A tyrosine sticking out of a helix, with hydrophobic side chains on one side and charged ones on the other, was the landmark of this site. The target was a B-like cyclin from fabids, and the binder was a helical minibinder of 68 residues. All structures and binding effects described here were computed, and none was measured.

Target sequence: MIYTAIDNFYLTDEELKNSPSRKDGIDEATETILRIYGCDLIQESGILLRLPQAVMATGQVLFHRFYCKKSFARFNVKKVAASCVWLASKLEESPRKARQVLVVFHRMECRRENLPIEHLEVGSQKYHDLKTDLSRTERHILKEMGFVCHVEHPHKFISNYLATLETPPELRQEAWNLANDSLFS

Starting binder: SREYSDKEIVEILAIIIDRLRAGRLNDEQLKRAIRLVERLLRSVKDPQVRDIVRFALRLLRREWERRQ

A model of the two together, with the target as the first chain:
């Protein structure tokens, strides 16, 4: 229901070109790359979380709509992507635990930074801080729900491009390993 | 050997990603793009721009591996 309502409301091209990011000095090229990056984070994490394609699509819509009203200079792409995935999973009735989302995004960060992959300890201060960020960011996204971004116009090329990418075999293996890890599940 | 500003780095990445999406990079151009982006990664200052550079490099390397 709420997914359908989101799809029925759109921002104009003018509103997208006058975004808060542009007002903060983030040019169109930077914003476009950040949108591709954020959507890729949502897709990769969705694969690792074994989420349905519909959940990943909803998360990407939430991501685009959030950044129609909020600035990339003020809201970290990685944190917003994580909260979009978490919220989308709940909206599409395929919920994942906050812990599962945080563990997946932490592993993605370690891999992307060429850092040693280490477990995110649930009792740690780092985990607590990340969970606080996740919840706070989700609240901001909820406030922006109902705004419409015309999916066909500014972001269609992103979904088309990401759809052409093959899932890396190592990502499939990691998703399978997580699915069989009793501590993750 | 020219030092690129973070803004110039993003402009270069936008061109490269646009060509990659369009399938307009042959193998030699793809290898050159990878080498260029690797050099940009070493000079970038802003953490957000660094994230974008690393992302672009990952996309280019993924395409290179697909062609092998």
């Amino acid at each position: 229901m709420i997914y359908t309502a989101i799809d029925n409301f759109y921002l104009t091209d003018e509103e997208l070109k006058n975004s808060p990011s542009r007002k903060d000095g983030i040019d169109e090229a930077t914003e476009t790359i950040l949108r591709i990056y954020g959507c890729d984070l949502i897709q990769e994490s969705g694969i690792l979380l074994r989420l349905p394609q519909a959940v990943m699509a909803t998360g990407q819509v939430l991501f685009h709509r959030f950044y129609c009203k909020k600035s990339f200079a003020r809201f970290n792409v990685k944190k917003v992507a994580a909260s979009c995935v978490w919220l989308a999973s709940k909206l599409e009735e395929s919920p994942r635990k906050a812990r599962q989302v945080l563990v997946v995004f932490h592993r993605m960060e370690c891999r992307r930074e060429n850092l040693p992959i280490e477990h995110l300890e649930v009792g740690s201060q780092k985990y607590h801080d990340l969970k606080t960020d996740l919840s706070r960011t989700e609240r901001h996204i909820l406030k922006e729900m109902g705004f419409v971004c015309h999916v066909e116009h500014p972001h269609k090329f992103i979904s088309n491009y990401l759809a052409t990418l093959e899932t890396p075999p190592e990502l499939r293996q990691e998703a399978w390993n997580l699915a069989n890890d009793s501590l993750f599940s | 050997s020219r030092e690129y500003s973070d803004k110039e780095i993003v402009e270069i990445l936008a061109i490269i990603i646009d060509r990659l999406r369009a399938g307009r990079l042959n193998d030699e151009q793809l290898k050159r793009a990878i080498r260029l982006v690797e050099r940009l990664l070493r000079s970038v200052k802003d953490p957000q721009v660094r994230d974008i550079v690393r992302f672009a490099l990952r996309l280019l390397r993924r395409e290179w591996e697909r062609r092998q």

At the start, the binder's helix 3 laid Phe55 against that tyrosine, the target's Tyr37, while helix 1 touched the target's Ala29, Thr30 and Ile33. Each step made one or two substitutions in the running best of the binder.

## Step 1: Leu59→Gly

Leu59→Gly was predicted to bind worse than the starting design. In helix 3, the leucine had rested against the target's Tyr161, which glycine hardly reached. Glycine also makes helices less stable, so either lost packing or a looser helix could explain the result. Leu59 stayed.

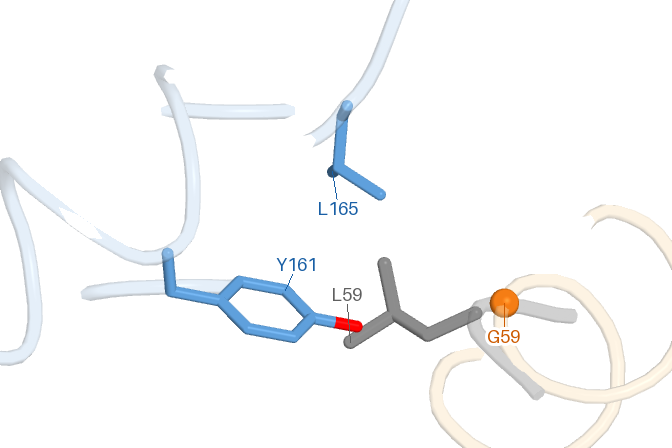
Leu59→Gly beside Tyr161 and Leu165, with the old side chain gray, the new one orange and target residues blue. Only one of the repeated predictions is pictured each time, with dashes for its possible hydrogen bonds; the description keeps to bonds found in a majority of the models.

## Step 2: Gln48→Leu and Asp51→Glu

Under Gln48→Leu and Asp51→Glu, both in helix 3, the modelled interface became stronger. Leu48 kept the glutamine's contact with the target's Leu34, now pairing two nonpolar side chains. Glu51 kept the aspartate's packing on target Tyr37 and its salt bridge to Lys78, while adding a hydrogen bond to the tyrosine and packing against the lysine. Its nearby like charge on the target was now Glu109 instead of Glu113.

Elsewhere, the binder's Arg21 moved from target Phe157 and Tyr161 to Ile36, and Leu59 also left Tyr161. A better hydrophobic match and a longer acidic reach were both plausible contributors, but their effects were not separated. Both substitutions were carried forward.

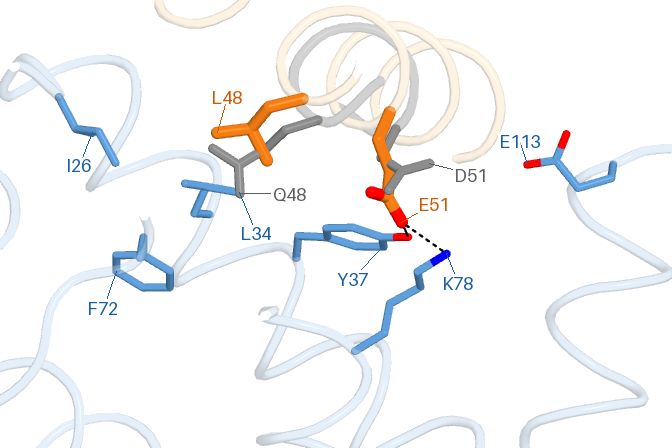
Gln48→Leu and Asp51→Glu with the target's Leu34, Tyr37, Lys78 and Glu113.

## Step 3: Leu48→Gln and Glu51→Asn

For Leu48→Gln with Glu51→Asn, the prediction was a large loss of affinity. No reliable binding mode emerged, so there were no new contacts to inspect. Asparagine is shorter than glutamate and cannot form a salt bridge with the target's Lys78. Since the starting design had bound in the model with Gln48, I would suspect position 51, though this pair could not prove it. Both were discarded.

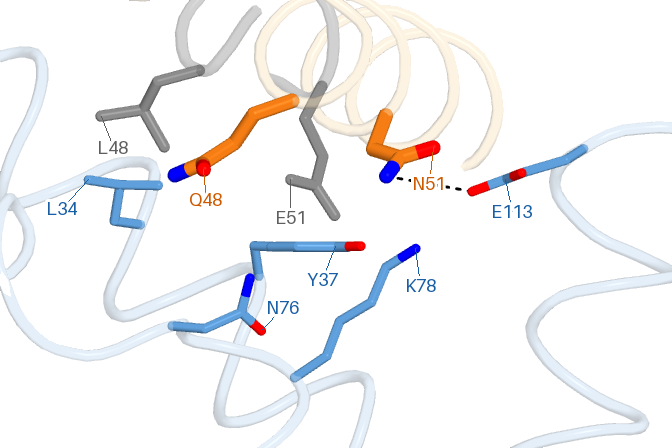
Leu48→Gln and Glu51→Asn near the target's Leu34, Tyr37 and Lys78.

## Step 4: Arg19→Lys

Arg19→Lys came out about equivalent to the running best in predicted binding. Neither side chain at this helix 1 position held a lasting contact with the target, and the charge was preserved. Small changes around the binder's Arg58 and Arg62 made no evident difference. Arg19 remained.

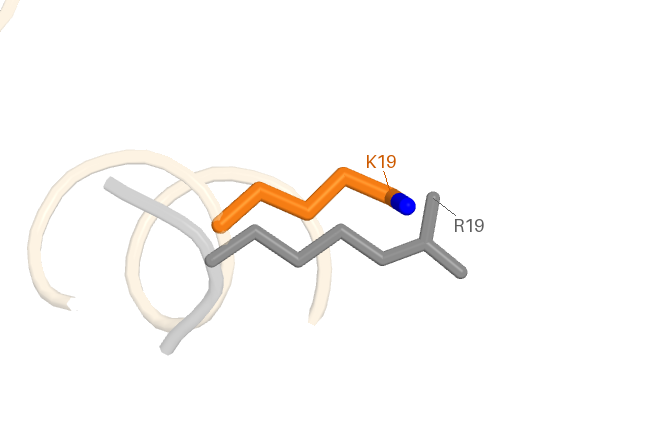
Arg19→Lys, with no target residue near enough to be drawn.

## Step 5: Lys7→Tyr

With Lys7→Tyr, the interface was expected to weaken. The lysine, in helix 1, had formed a salt bridge with Asp27 in a target loop, whereas tyrosine only grazed that residue. Losing the charge pair without gaining useful packing was the likely cost, and Lys7 was retained.

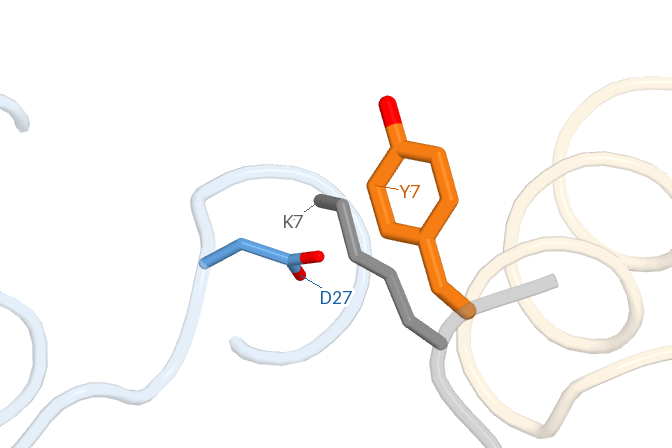
Lys7→Tyr next to the target's Asp27.

## Step 6: Ala14→Leu

Ala14→Leu gave a predicted gain of affinity. From helix 1, alanine had scarcely reached the target's Ala29 and Ile33. Leucine packed against both and extended to Ile158 and Tyr161. The binder shifted, and its Phe55 also picked up target Ile33. The larger side chain seemed to fill a hydrophobic space that alanine had left open. Leu14 joined the running best.

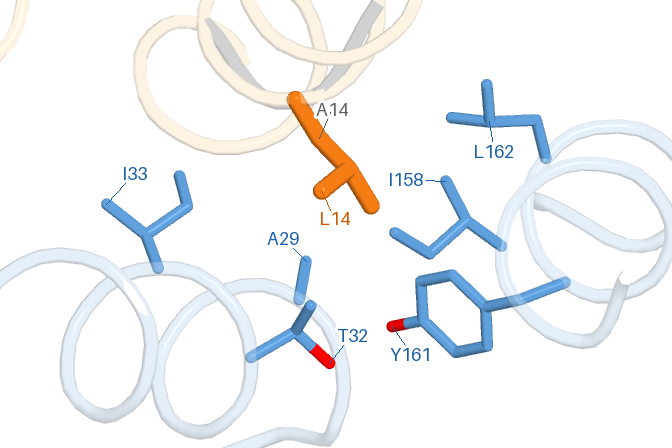
Ala14→Leu among the target's Ala29, Ile33, Ile158 and Tyr161, with the old binder overlaid on the new pose.

## Step 7: Arg21→Ala and Phe55→His

Arg21→Ala with Phe55→His was predicted to be far worse than the running best, and the complex could not be modelled with confidence. In helix 1, Arg21 had made a salt bridge with the target's Asp7 and leaned on Ile36. In helix 3, Phe55 had covered target Ile33, Ile36, Tyr37 and Asp40. A smaller, more polar histidine would probably suit that largely hydrophobic surface poorly, but this step alone could not assign blame. Neither was kept.

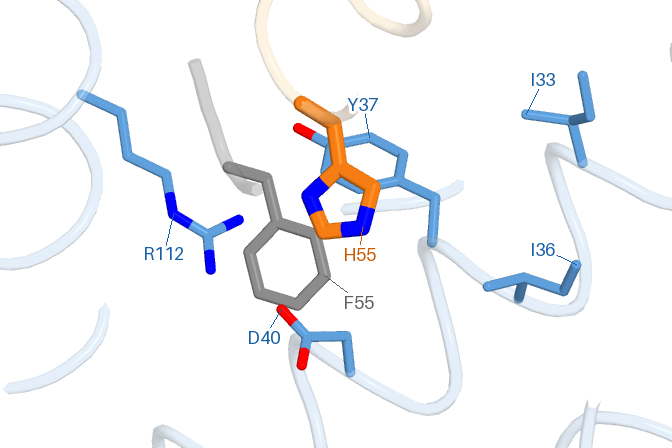
Phe55→His against the target's Ile33, Ile36, Tyr37 and Asp40.

## Step 8: Asp18→Ile

Under Asp18→Ile, the computed interface was neither stronger nor weaker. This helix 1 position exchanged packing on the target's Ile158 for packing on Leu162, and the shifted pose brought the binder's Tyr4 onto target Leu178. Apparently one contact simply replaced another. Asp18 stayed.

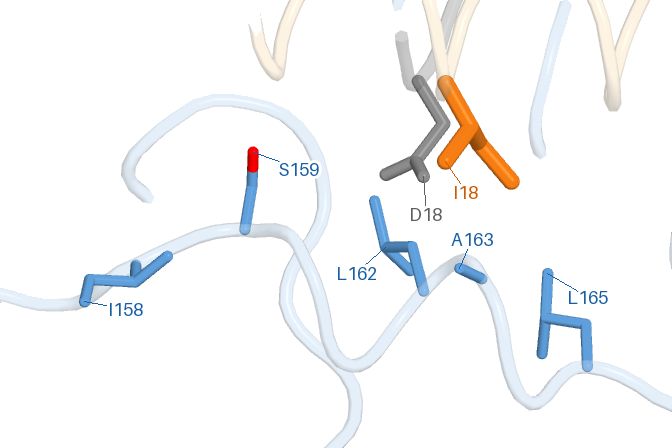
Asp18→Ile near the target's Ile158 and Leu162.

## Step 9: Asp18→Tyr

For Asp18→Tyr, the predicted outcome was essentially unchanged affinity. The ring reached the target's Glu166 and Pro168 instead of Ile158. As the binder moved, its Tyr4 and Ile12 met target Leu178, and its Glu11 met Ala175. With acidic, branched and aromatic residues all faring alike, position 18 looked tolerant. The tyrosine was not adopted.

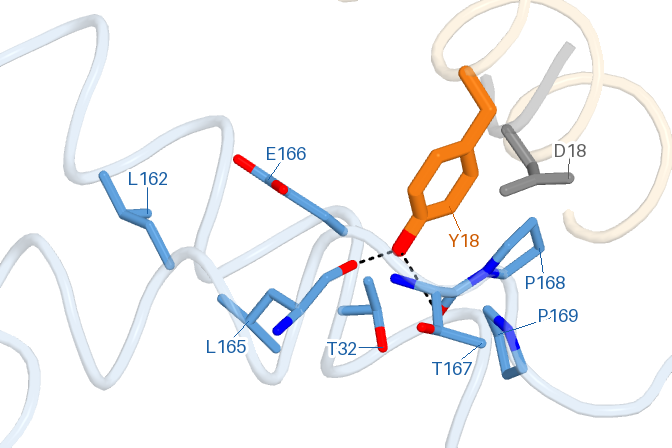
Asp18→Tyr with the target's Glu166, Thr167 and Pro168.

## Step 10: Leu59→Phe

Leu59→Phe was far worse than the running best in predicted binding. Both side chains only brushed the target's Asp40, but the pose changed and the binder's Ile17 lost its hold on target Ile33. The contacts at position 59 did not explain so large a drop. Given the glycine result, leucine may have been the right size to support the binder's own helix packing. It was retained.

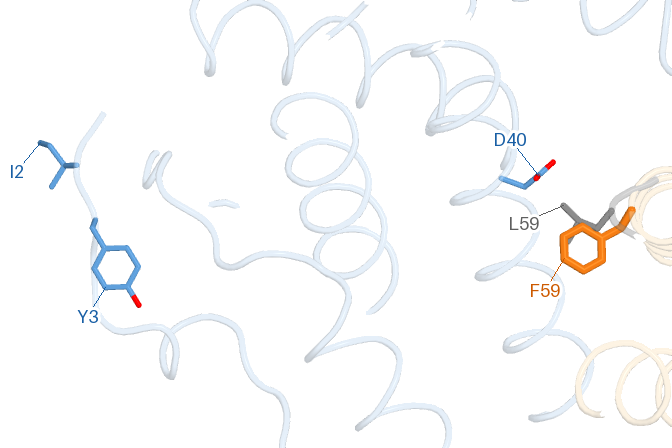
Leu59→Phe near the target's Ile2, Tyr3 and Asp40.

## Step 11: Glu8→Met

With Glu8→Met, the interface was expected to stay about as strong. The glutamate in helix 1 had no persistent partner, while methionine lay against the target's Leu171, Glu174, Ala175 and Leu178. In the shifted pose, the binder's Tyr4, Lys7 and Arg32 also gained packing, on target Leu178, Leu171 and Leu183 respectively. Why all this brought no benefit was unclear. Glu8 remained.

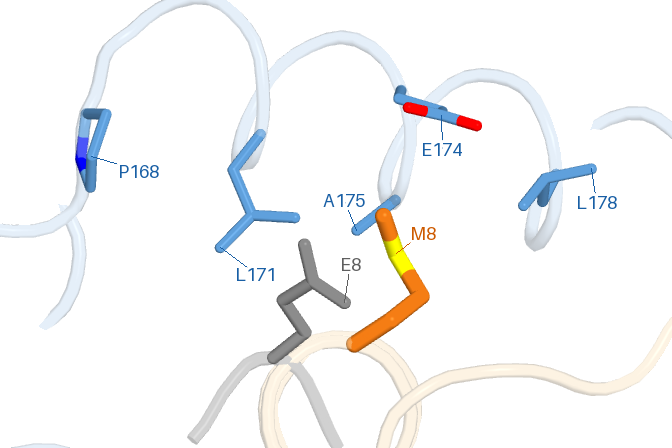
Glu8→Met beside the target's Leu171, Glu174, Ala175 and Leu178.

## Step 12: Tyr4→Thr and Glu51→Gln

Tyr4→Thr with Glu51→Gln produced a predicted loss of affinity. In the binder's N-terminal loop, threonine gave up the tyrosine's contact with target Leu171. Gln51 still lay against target Tyr37, but lost the hydrogen bond to it and both the packing and salt bridge with Lys78. The pose moved, bringing the binder's Arg58 against target Arg112.

Glutamine is nearly the same shape as glutamate, so the result fitted a need for negative charge at position 51, although losing Tyr4 may also have mattered. Both substitutions were dropped.

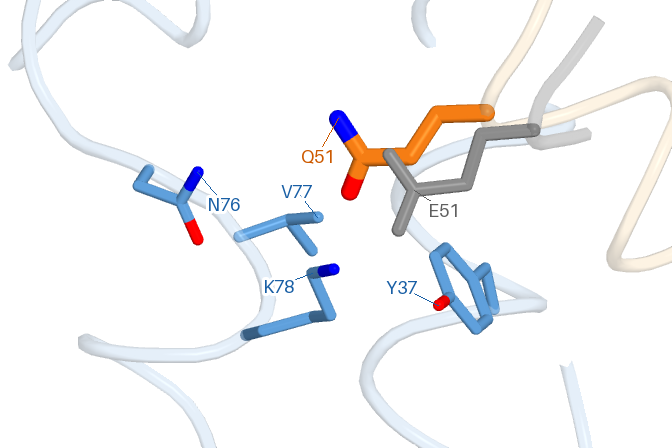
Glu51→Gln with the target's Tyr37 and Lys78.

## Step 13: Phe55→Ala

Phe55→Ala was predicted to bind far worse than the running best, leaving no dependable pose. A methyl group could not replace a ring spread over the target's Ile33, Ile36, Tyr37 and Asp40. Because this substitution came alone, it was direct evidence that the modelled complex relied on Phe55, which stayed.

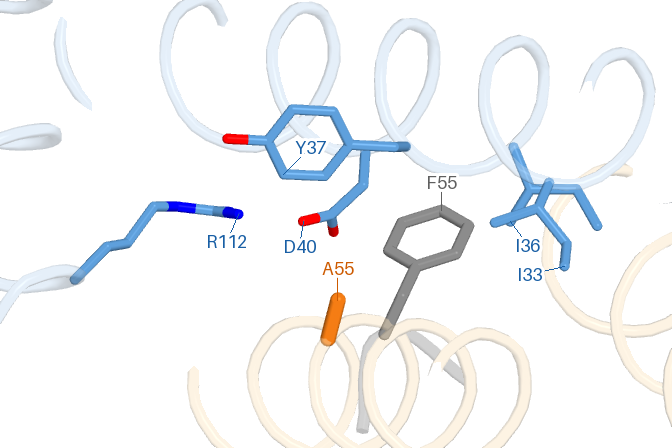
Phe55→Ala facing the target's Ile33, Ile36, Tyr37 and Asp40.

## Step 14: Arg21→Leu

Under Arg21→Leu, the modelled interface held roughly the same strength. The binder shifted, and leucine made only glancing contact with the target's Tyr3, giving up the salt bridge to Asp7 and the packing on Ile36. Those contacts therefore appeared dispensable. This pointed toward His55 as the main problem in step 7, though alanine at position 21 was never tested alone. Arg21 remained.

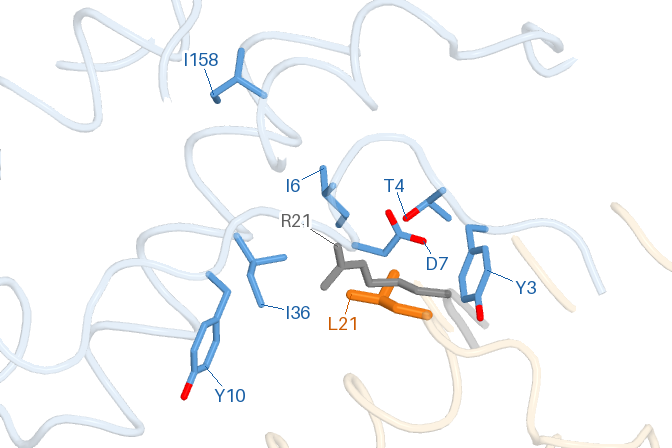
Arg21→Leu near the target's Tyr3, Asp7 and Ile36.

## Step 15: Glu8→Arg

For Glu8→Arg, the prediction was no real change in affinity. Arginine reached the target's Leu178, where glutamate had held no contact. The pose also shifted, placing the binder's Arg19 on target Trp176 and its Leu36 on Ala179. Position 8 had now accepted either charge or a hydrophobic side chain, suggesting it contributed little. The running best was unchanged.

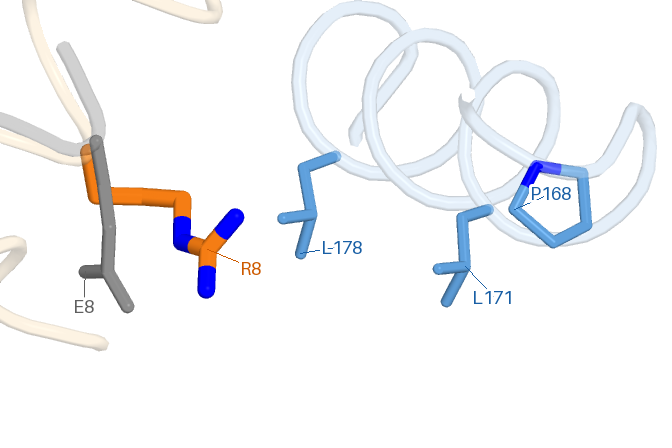
Glu8→Arg with the target's Pro168, Leu171 and Leu178.

## Step 16: Ile16→Thr and Leu59→Phe

Ile16→Thr with Leu59→Phe fell far below the running best in predicted binding, and its placement on the target was uncertain. Ile16, in helix 1, had made no regular target contact, and Leu59 had only skimmed target Asp40. Phe59 had already caused a large drop alone, so little could be concluded about Thr16. Neither was carried forward.

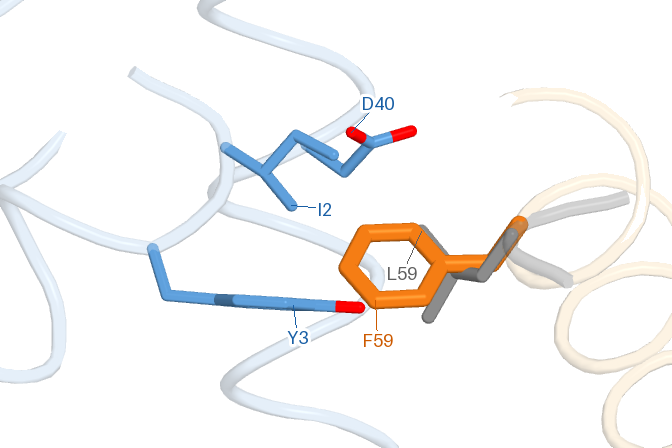
Leu59→Phe near the target's Ile2, Tyr3 and Asp40, with the variant overlaid on the earlier design's pose.

## Step 17: Ala33→Ser

With Ala33→Ser, the interface was predicted to be neither stronger nor weaker. This helix 2 position went from grazing the target's Leu178 to grazing Ala179, so a small polar group probably had little to disturb. In the shifted pose, the binder's Arg2 formed a salt bridge with target Glu174, and its Tyr4 and Ile15 met Leu178 and Arg172, without a net gain. The alanine stayed.

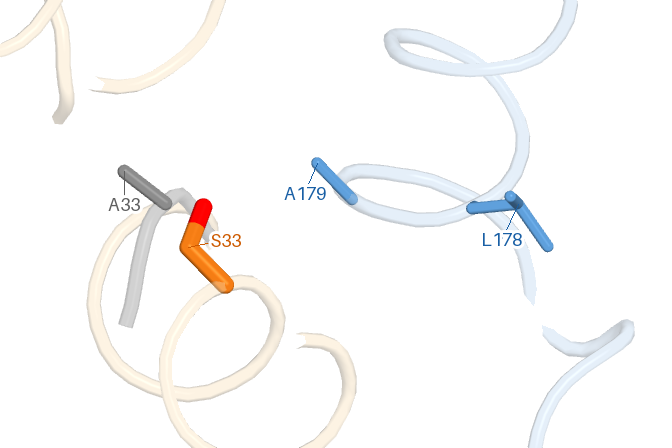
Ala33→Ser beside the target's Leu178 and Ala179.

## Step 18: Arg58→Tyr

Arg58→Tyr brought a predicted gain of affinity. In helix 3, arginine had formed a salt bridge with the target's Glu44. Tyrosine kept that partner through a hydrogen bond and also packed against target Arg112. A neutral ring with a hydroxyl plausibly suited this mixed-charge patch, since it could engage the acid without repelling the arginine.

The pose shifted too: the binder's Arg19 and Arg32 gained target Trp176 and Leu183, while Phe55 lost target Ile33. The benefit may therefore not have been entirely local. Tyr58 was kept.

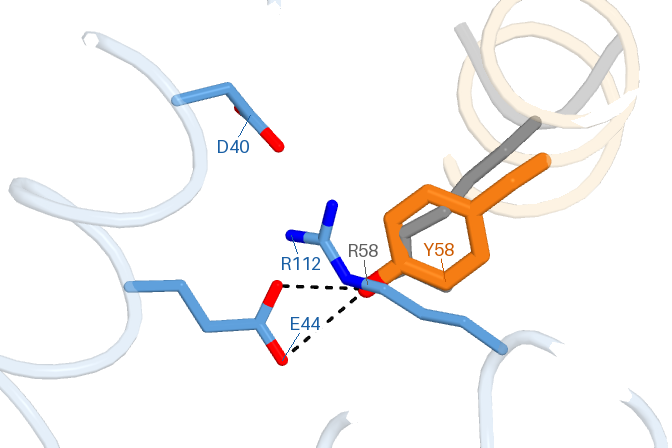
Arg58→Tyr with the target's Asp40, Glu44 and Arg112.

## What the predictions favored

The best design overall combined Ala14→Leu, Gln48→Leu, Asp51→Glu and Arg58→Tyr. It was predicted to bind far better than the start, with a confidently modelled interface.

Final binder: SREYSDKEIVEILLIIIDRLRAGRLNDEQLKRAIRLVERLLRSVKDPLVREIVRFALYLLRREWERRQ

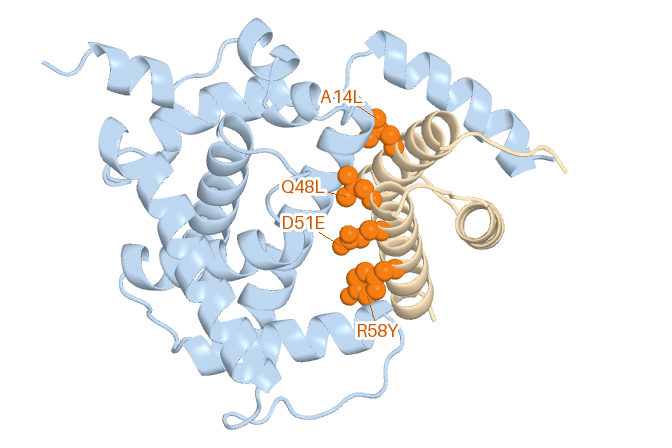
The whole final complex, with the target pale blue, the binder pale orange and side chains that differ from the start as orange spheres.

Above all, the predictions favored hydrophobic coverage of the target helix running from Ala29 to Tyr37. Binder position 55 needed a large nonpolar side chain, here phenylalanine, over target Ile36 and Tyr37. Position 14 did better with leucine than alanine against target Ala29 and Ile33. The binder's Val10, Ile17, Leu48 and Ile52 completed that surface, though none was tested alone.

Along the polar edge, the models favored glutamate at binder position 51, reaching target Tyr37 and Lys78, although that evidence came from paired substitutions. They preferred tyrosine to arginine at position 58, between target Glu44 and Arg112. Lysine also beat tyrosine at position 7 when it paired with target Asp27.

The changes to avoid were shrinking Phe55, replacing Leu59 with glycine or phenylalanine, and probably neutralizing Glu51. Binder positions 8, 18, 19, 21 and 33 tolerated the single substitutions tried. The final design also touched the target helix from Arg172 to Leu183, but added contacts there repeatedly left predicted affinity unchanged, so the models gave more reason to focus on the fit around the target's Ile33, Tyr37 and Glu44.